The target is a KaiB domain-containing protein from Rhodospirillales.

Target sequence: MLGRGRHRSLSPYGHIKLALFVDGGLLSTFVLKQVDDLKEEFDIQDDQLTTYNVRDDIEVAMEYNIIACPTLVRLDVRPPRFLIGELRNRAMVLAFLNINAADGKQG

Starting nanobody, numbered sequentially along the chain: QVQLQESGGGLVQPGGSLRLSCAASGSISNFDVMGWYRQTPGNQRELVATINRAGIAVYADSLKGRFTISRENAENTVYLQMNSLKPEDTAIYYCKYVDIGPDPGQYDYWGQGTQVTVSS

A model of the two together, with the target as the first chain:
């Protein structure tokens, strides 16, 4: 893992708001580490990501219809976009991070 | 912030019914979830039921079929219809309001609680 320095206000992802839903299972634990790596690589600040435990944060999990953990959610786009499971597939992670709020050319 | 006003608690015989209501006021979000928790002495608060603005509800498994949650979005009010009450339903019932907003630091608001006592 290559470390990155702090990159305030230089990230193309400064607008992203993320929620990570976990349940304490083994796969959720792996994703917590993967998210730390993702935050470092893409310069995602701590205030851009909130972690929810579906056992404690029932209302939030219900509102976003979280049916599997771990799940990563883009809250800054409508409708919210979901990435379910671990974050192994780099191409899927990049596609998820590059979703545009104007995606689908709404007129 | 959000203020919650609960009502409808009281003393009722086993097999009876009560309807709790909770009205939210203040800085109400368009993106919220409201519900009911209950607490007996010596125990943590436990979920009873919760409901979003679309009317989708979740109930604690042990209460299935006896309690119904509903809400009136225009009045920011949630209701809990409690039927076939049993002595073990005796508890303080707390209204909860959750602001789901994308990045607030504060999501949870609680009422002061209303006592429900089921006793013969």
């Amino acid at each position: 893992m290559l470390g990155r320095g702090r990159h305030r206000s230089l990230s193309p992802y400064g607008h992203i708001k993320l929620a990570l839903f976990v349940d304490g299972g083994l796969l959720s634990t792996f994703v917590l580490k993967q998210v730390d790596d993702l935050k470092e690589e893409f310069d995602i600040q701590d205030d851009q990501l909130t972690t929810y435990n579906v056992r404690d944060d029932i209302e939030v999990a219900m509102e976003y219809n979280i049916i599997a953990c771990p799940t990563l959610v883009r809250l800054d786009v409508r409708p919210p976009r979901f990435l379910i499971g671990e974050l192994r597939n780099r191409a899927m992670v990049l596609a998820f991070l590059n979703i545009n709020a104007a995606d689908g050319k709404q007129g | 912030q959000v203020q919650l006003q609960e009502s409808g608690g009281g003393l009722v015989q086993p097999g009876g019914s009560l309807r709790l209501s909770c009205a939210a006021s203040g800085s109400i979000s368009n993106f919220d979830v409201m519900g009911w928790y209950r607490q007996t002495p010596g125990n943590q608060r436990e979920l009873v039921a919760t409901i979003n603005r679309a009317g989708i509800a979740v109930y604690a498994d042990s209460l299935k079929g006896r309690f119904t949650i509903s809400r009136e979005n225009a009045e920011n009010t949630v209701y809990l219809q409690m039927n076939s009450l049993k002595p073990e339903d005796t508890a303080i019932y707390y209204c909860k309001y959750v602001d789901i907003g994308p990045d607030p630091g504060q999501y949870d608001y609680w009422g002061q609680g209303t006592q429900v006592t089921v006793s013969s």

All structures and binding effects here are computed predictions, not measurements.

Problem: What does Asn52→Tyr + Ile100→Ser do to the starting nanobody, our first template?

Solution: The predicted effect is strongly negative. In the template, Asn52 in CDR2 hydrogen-bonds to target Glu63, while Ile100 in CDR3 rests against target Val60, Glu63 and Tyr64. The variant cannot be placed reliably on the target. A bulky ring may disrupt the hydrogen bond, and serine offers little nonpolar surface, so either mutation could be responsible.

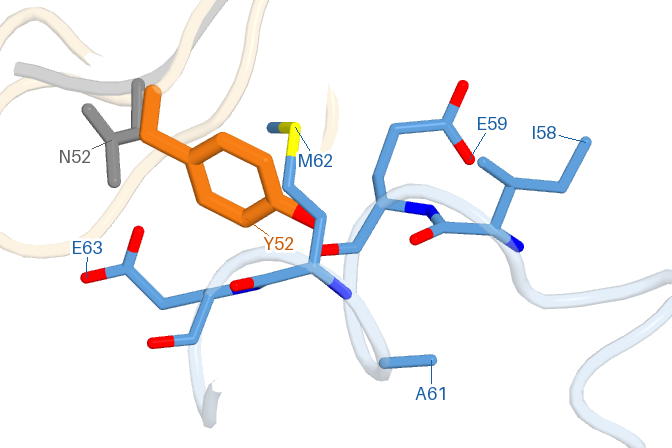
Asn52→Tyr is overlaid on the template's pose near target Glu59, Met62 and Glu63, with the old side chain gray, the new one orange and target residues blue. Dashes in these pictures mark polar contacts in a single prediction; the text follows the consensus of the predictions, so the two can differ.

Problem: How does the CDR3 pair Ile100→Leu + Pro102→Asn fare?

Solution: The predicted effect is neutral, and the template stays. Leucine keeps the contacts with target Val60 and Glu63 but loses Tyr64. Binder position 102 makes no lasting contact as either proline or asparagine.

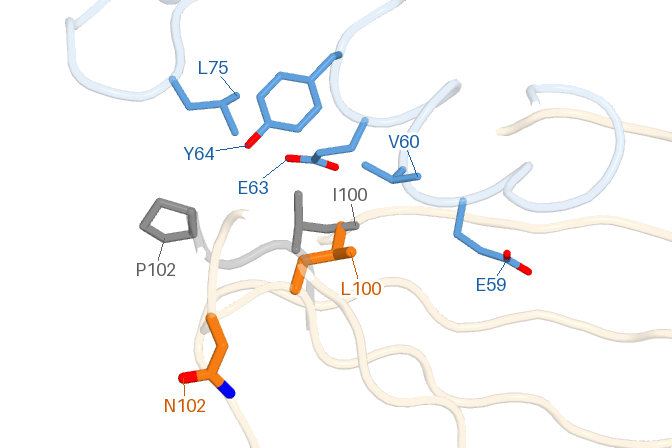
Ile100→Leu + Pro102→Asn is shown with target Val60, Glu63 and Tyr64.

Problem: What happens with Ile51→Tyr in CDR2?

Solution: This mutation has a large negative predicted effect. Ile51 only grazes target Met62, yet the variant has no dependable binding geometry. So faint a contact does not explain the result; perhaps the larger ring disturbs the nanobody's own packing.

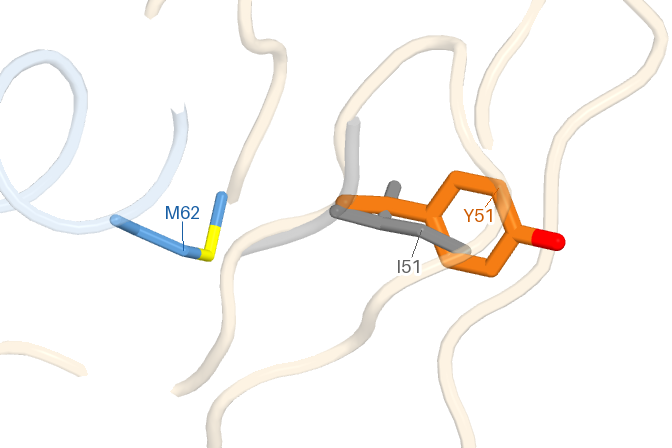
Ile51→Tyr is overlaid on the template's pose beside target Met62.

Problem: What comes of introducing a charge with Ile100→Arg?

Solution: The prediction is sharply negative. Isoleucine's packing against target Val60, Glu63 and Tyr64 gives way to an uncertain placement. Arginine might look like a partner for the glutamate, but this patch of helix seems to prefer a compact hydrophobic side chain.

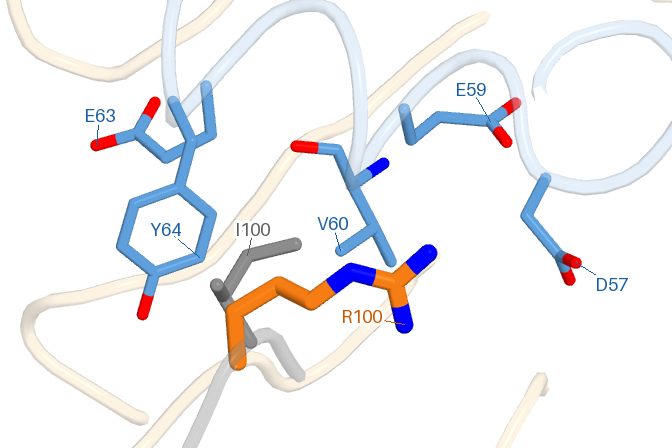
Ile100→Arg is overlaid on the template's pose among target Val60, Glu63 and Tyr64.

Problem: Where does Lys96→Phe + Tyr107→Thr, both in CDR3, take the design?

Solution: Predicted binding takes a steep negative turn. Lys96 lies against target Glu59 and forms a salt bridge with it, whereas Tyr107 has no consistent target contact. The variant finds no convincing fit. Losing the charge pair is the likelier cause, though this step does not separate the two mutations.

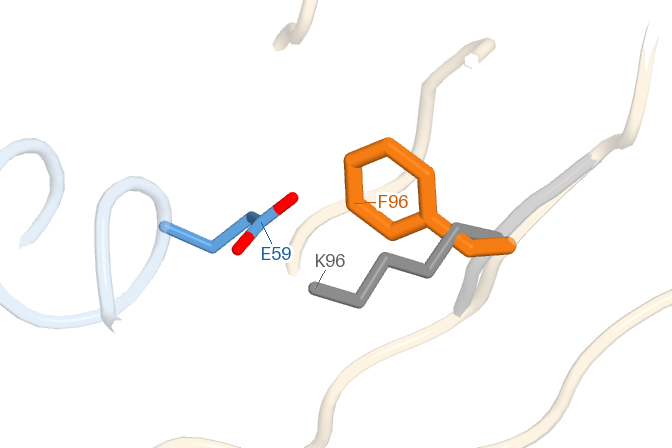
Lys96→Phe is overlaid on the template's pose next to target Glu59.

Problem: What follows from shrinking two side chains with Asn52→Gly + Ile100→Ala?

Solution: The computed effect is strongly negative, with no trustworthy model of the complex. Glycine lacks the amide that hydrogen-bonds to target Glu63, and alanine probably cannot span target Val60, Glu63 and Tyr64 as isoleucine does. Either loss could matter.

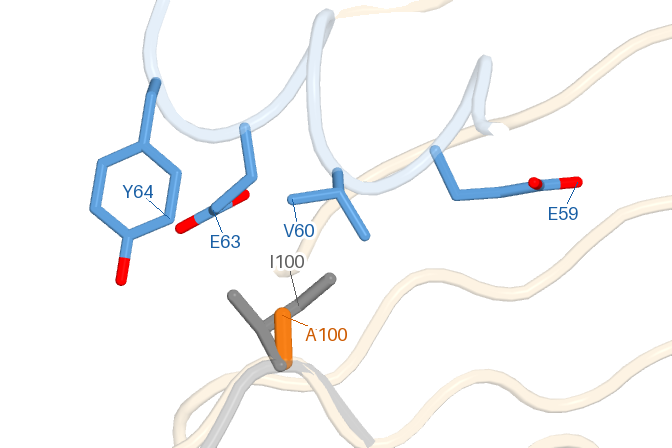
Ile100→Ala is overlaid on the template's pose with target Val60, Glu63 and Tyr64.

Problem: How does the template respond to Asp32→Asn + Gly101→Arg?

Solution: Predicted binding is essentially unchanged, so neither mutation is kept. Asp32 in CDR1 brushes target Glu63, while its replacement has no stable contact. CDR3 position 101 has none before or after. Binder Pro104 gains a contact with target Asp47, without evident net benefit.

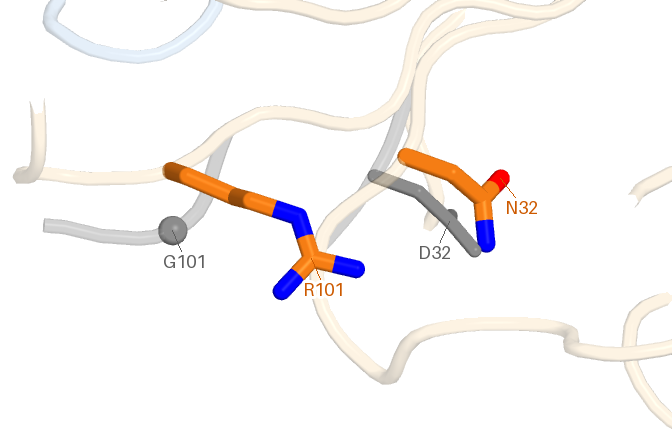
Asp32→Asn + Gly101→Arg is shown with no target residue close enough to draw.

Problem: What does Ile100→Leu do by itself?

Solution: Its predicted effect is negative. Where isoleucine sits against target Val60, Glu63 and Tyr64, the leucine variant has no reliable placement. The two residues are isomers, so branching may matter as well as hydrophobicity. The same mutation is neutral alongside Pro102→Asn, which hints that the surrounding loop affects what fits, though the contacts do not show how.

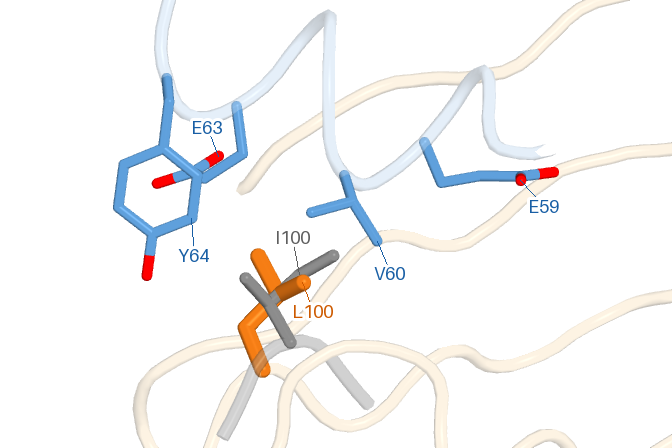
Ile100→Leu is shown with target Glu59, Val60, Glu63 and Tyr64.

Problem: What is the effect of Ile56→Val in CDR2?

Solution: The prediction comes out neutral, and the template stands. Both side chains only skim target Met62, so the extra carbon probably contributes little. Elsewhere, the backbone of binder Pro104 picks up a hydrogen bond to target Tyr52, with no overall gain.

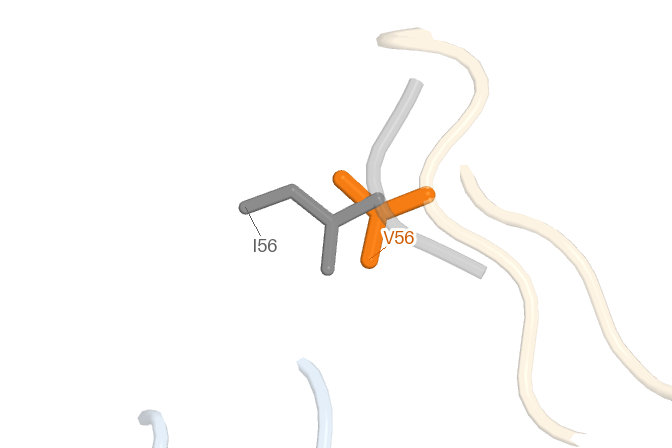
Ile56→Val is shown with no target residue within drawing distance.

Problem: How does Gly105→Arg + Gln106→Ala in CDR3 play out?

Solution: The predicted effect is positive, and this variant becomes the template. Neither original residue holds a steady contact. Now Ala106 packs against target Tyr52 and hydrogen-bonds to it through the backbone, while Arg105 lightly touches target Thr50 and Tyr52. Binder Pro104 adds packing on target Lys17 and backbone hydrogen bonds to target Thr50 and Tyr52. The small alanine may let the loop settle along this target strand, but neither mutation can be credited alone.

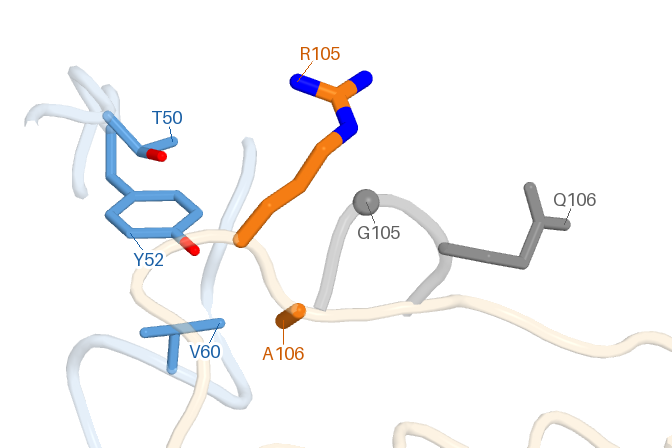
Gly105→Arg + Gln106→Ala is shown in the variant's pose with target Thr50, Tyr52 and Val60.

Problem: What does Pro104→Leu + Ala106→Gln do to this template?

Solution: A large negative effect is predicted. Pro104 packs against target Lys17 and Gln48, Ala106 against target Tyr52, and both make backbone hydrogen bonds to the strand. With both replaced, the binding geometry becomes uncertain. The loop may miss proline's rigidity, or glutamine may crowd the target's ring.

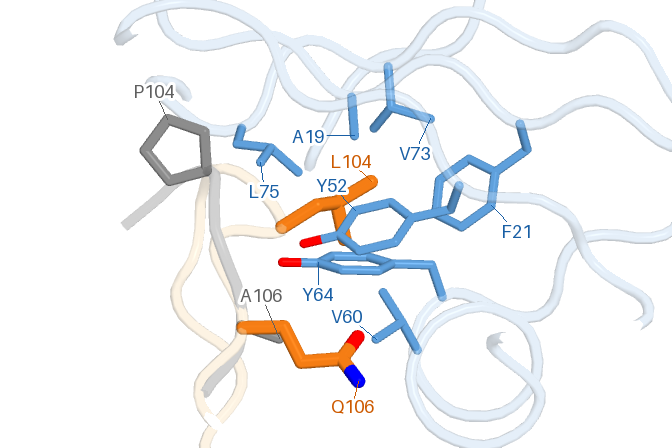
Pro104→Leu + Ala106→Gln is overlaid on the template's pose near target Phe21, Tyr52, Val60 and Tyr64.

Problem: What about Pro102→Thr, in the same loop?

Solution: This step is positive for predicted binding, and Thr102 joins the template. Pro102 just reaches target Lys17, and threonine has no persistent contact, so the benefit looks indirect. Binder Arg105 now packs against target Thr50 and Tyr52 and forms a salt bridge with target Asp57. Binder Pro104 gives up its packing on target Lys17 and its hydrogen bond to target Tyr52. Removing a proline may free the loop to position the arginine better.

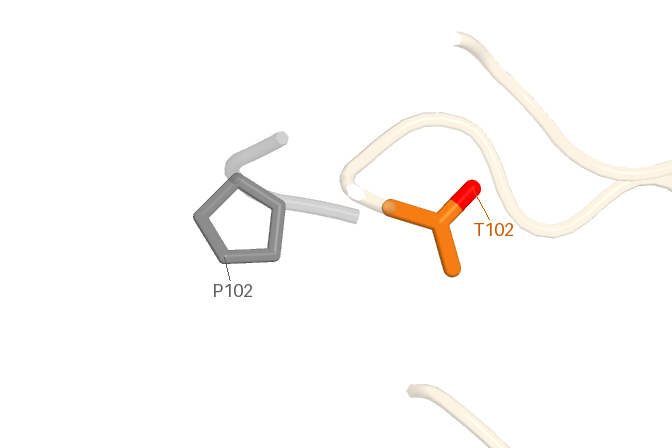
Pro102→Thr is shown in the variant's pose, with no target residue near enough to draw.

Problem: How does Pro104→Asn compare with the template?

Solution: The modelled effect is negative. Proline makes a backbone hydrogen bond to target Thr50. Asparagine keeps it, adds one to target Tyr52, packs against target Lys17 and Gln48, and hydrogen-bonds to the backbone of target Asp47. These richer contacts do not explain the decline; proline's value may lie in shaping the loop.

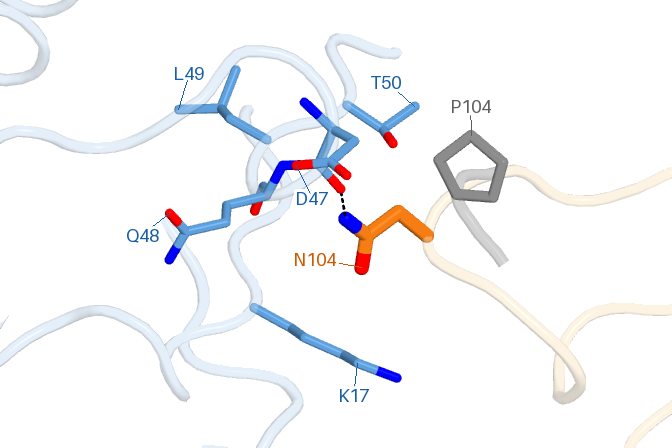
Pro104→Asn is shown with target Lys17, Asp47, Gln48 and Thr50.

Problem: What results from Phe31→Val + Ile100→Arg?

Solution: The predicted effect is heavily negative. Phe31 in CDR1 lies against target Glu63 and Tyr64, which Ile100 also covers along with target Val60. The variant has no credible docked arrangement. Arg100 alone is very unfavorable in the starting nanobody, so it may suffice here, leaving valine's share unknown.

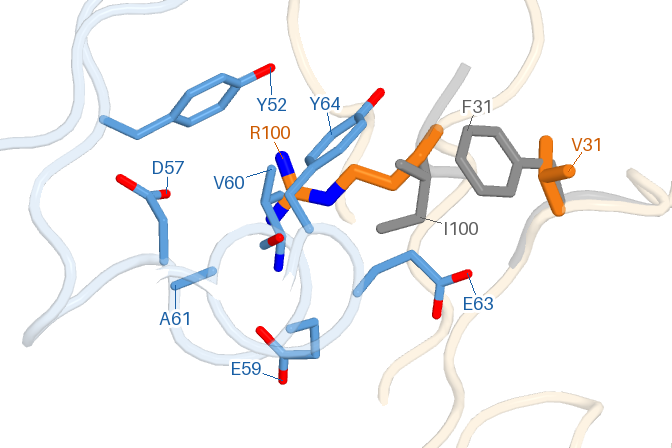
Phe31→Val + Ile100→Arg is overlaid on the template's pose with target Val60, Glu63 and Tyr64.

Problem: How does an aromatic ring fare in Ile100→Tyr?

Solution: The prediction is strongly negative. Isoleucine's fit against target Val60, Glu63 and Tyr64 is replaced by no well-defined complex. Tyrosine offers ample nonpolar surface, but its long, flat shape probably suits this spot poorly.

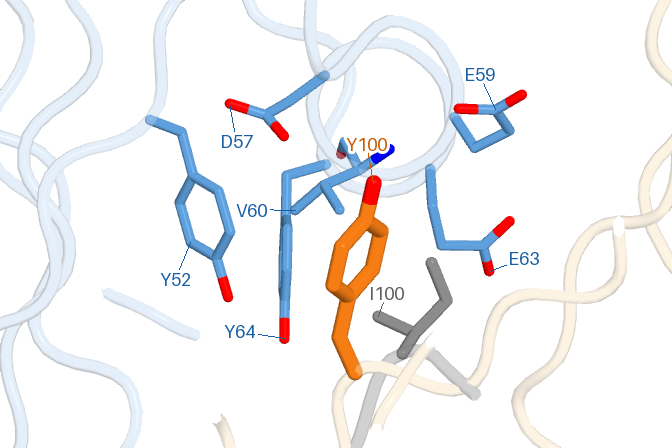
Ile100→Tyr is overlaid on the template's pose among target Val60, Glu63 and Tyr64.

Problem: What if an arginine moves along CDR3, through Gly101→Arg + Arg105→Gly?

Solution: The swap has a large negative predicted effect. Arg105 packs against target Thr50 and Tyr52, hydrogen-bonds to the backbone of target Thr51 and pairs with target Asp57. Glycine merely grazes target Thr50, and binder Ala106 loses its hydrogen bond to target Tyr52. Position 101 still finds no steady partner. Net charge is unchanged, which suggests that the arginine's location is what counts.

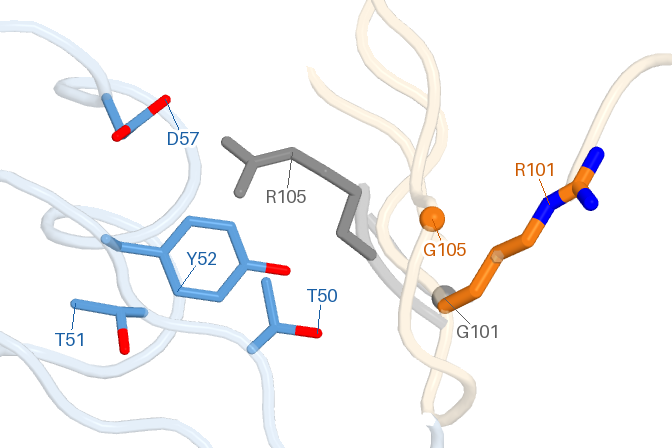
Gly101→Arg + Arg105→Gly is shown with target Thr50, Thr51, Tyr52 and Asp57.

Problem: What does Phe31→Ile + Arg105→Gly bring?

Solution: The computed effect is strongly negative. Ile31 keeps phenylalanine's contact with target Glu63 but loses Tyr64. Gly105 only brushes target Thr50 and Tyr52, without arginine's salt bridge or hydrogen bond. Both steps that remove Arg105 fare badly, pointing to its importance, although neither isolates it.

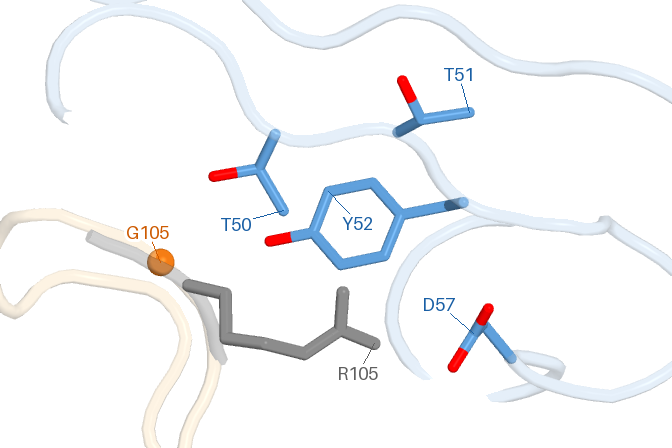
Arg105→Gly is shown with target Thr50, Thr51, Tyr52 and Asp57.

The best design carries Pro102→Thr + Gly105→Arg + Gln106→Ala. Its predicted binding is far better than the starting nanobody's, and its interface is modelled with moderate confidence.

Final sequence: QVQLQESGGGLVQPGGSLRLSCAASGSISNFDVMGWYRQTPGNQRELVATINRAGIAVYADSLKGRFTISRENAENTVYLQMNSLKPEDTAIYYCKYVDIGTDPRAYDYWGQGTQVTVSS

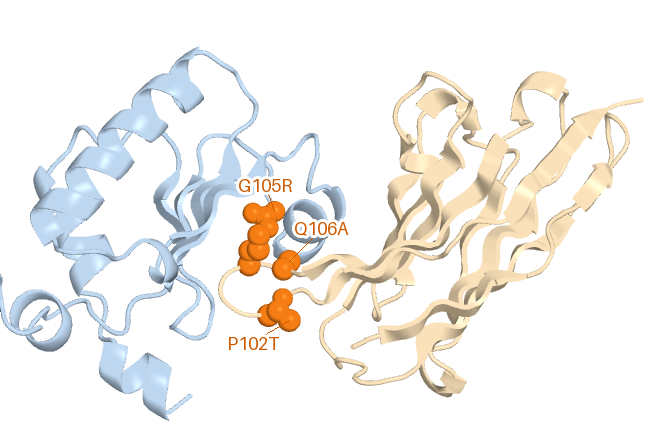
The whole final complex shows the target in pale blue and the binder in pale orange, with side chains that differ from the start as orange spheres.

The predictions favor a binder that holds both the target's helix and its nearby strand. On the helix, target Glu59 takes a positive charge from binder Lys96, a hydrogen bond from Tyr37 and packing from Val33 and Val98. Binder Val33, Thr50 and Val58 cover target Met62, binder Leu47 meets target Ile58, and binder Asn52 gives target Glu63 a polar partner. The binder's aromatic Phe31 and compact, branched Ile100 cover target Glu63 and Tyr64, and no replacement tried at position 100 improves on isoleucine.

Along the strand, the predictions favor CDR3 backbone hydrogen bonds to target Thr50 and Tyr52. The preferred loop has proline at 104, a long, positively charged arginine at 105 reaching target Asp57, and a small alanine at 106, with Thr102 apparently helping indirectly.

They disfavor charged or aromatic residues at binder position 100 and a bulky ring at 51. Shrinking Ile100 or replacing Asn52, Lys96 or Arg105 also looks risky, though that evidence comes from paired mutations. Extra contacts alone, as Asn104 shows, do not ensure better predicted binding.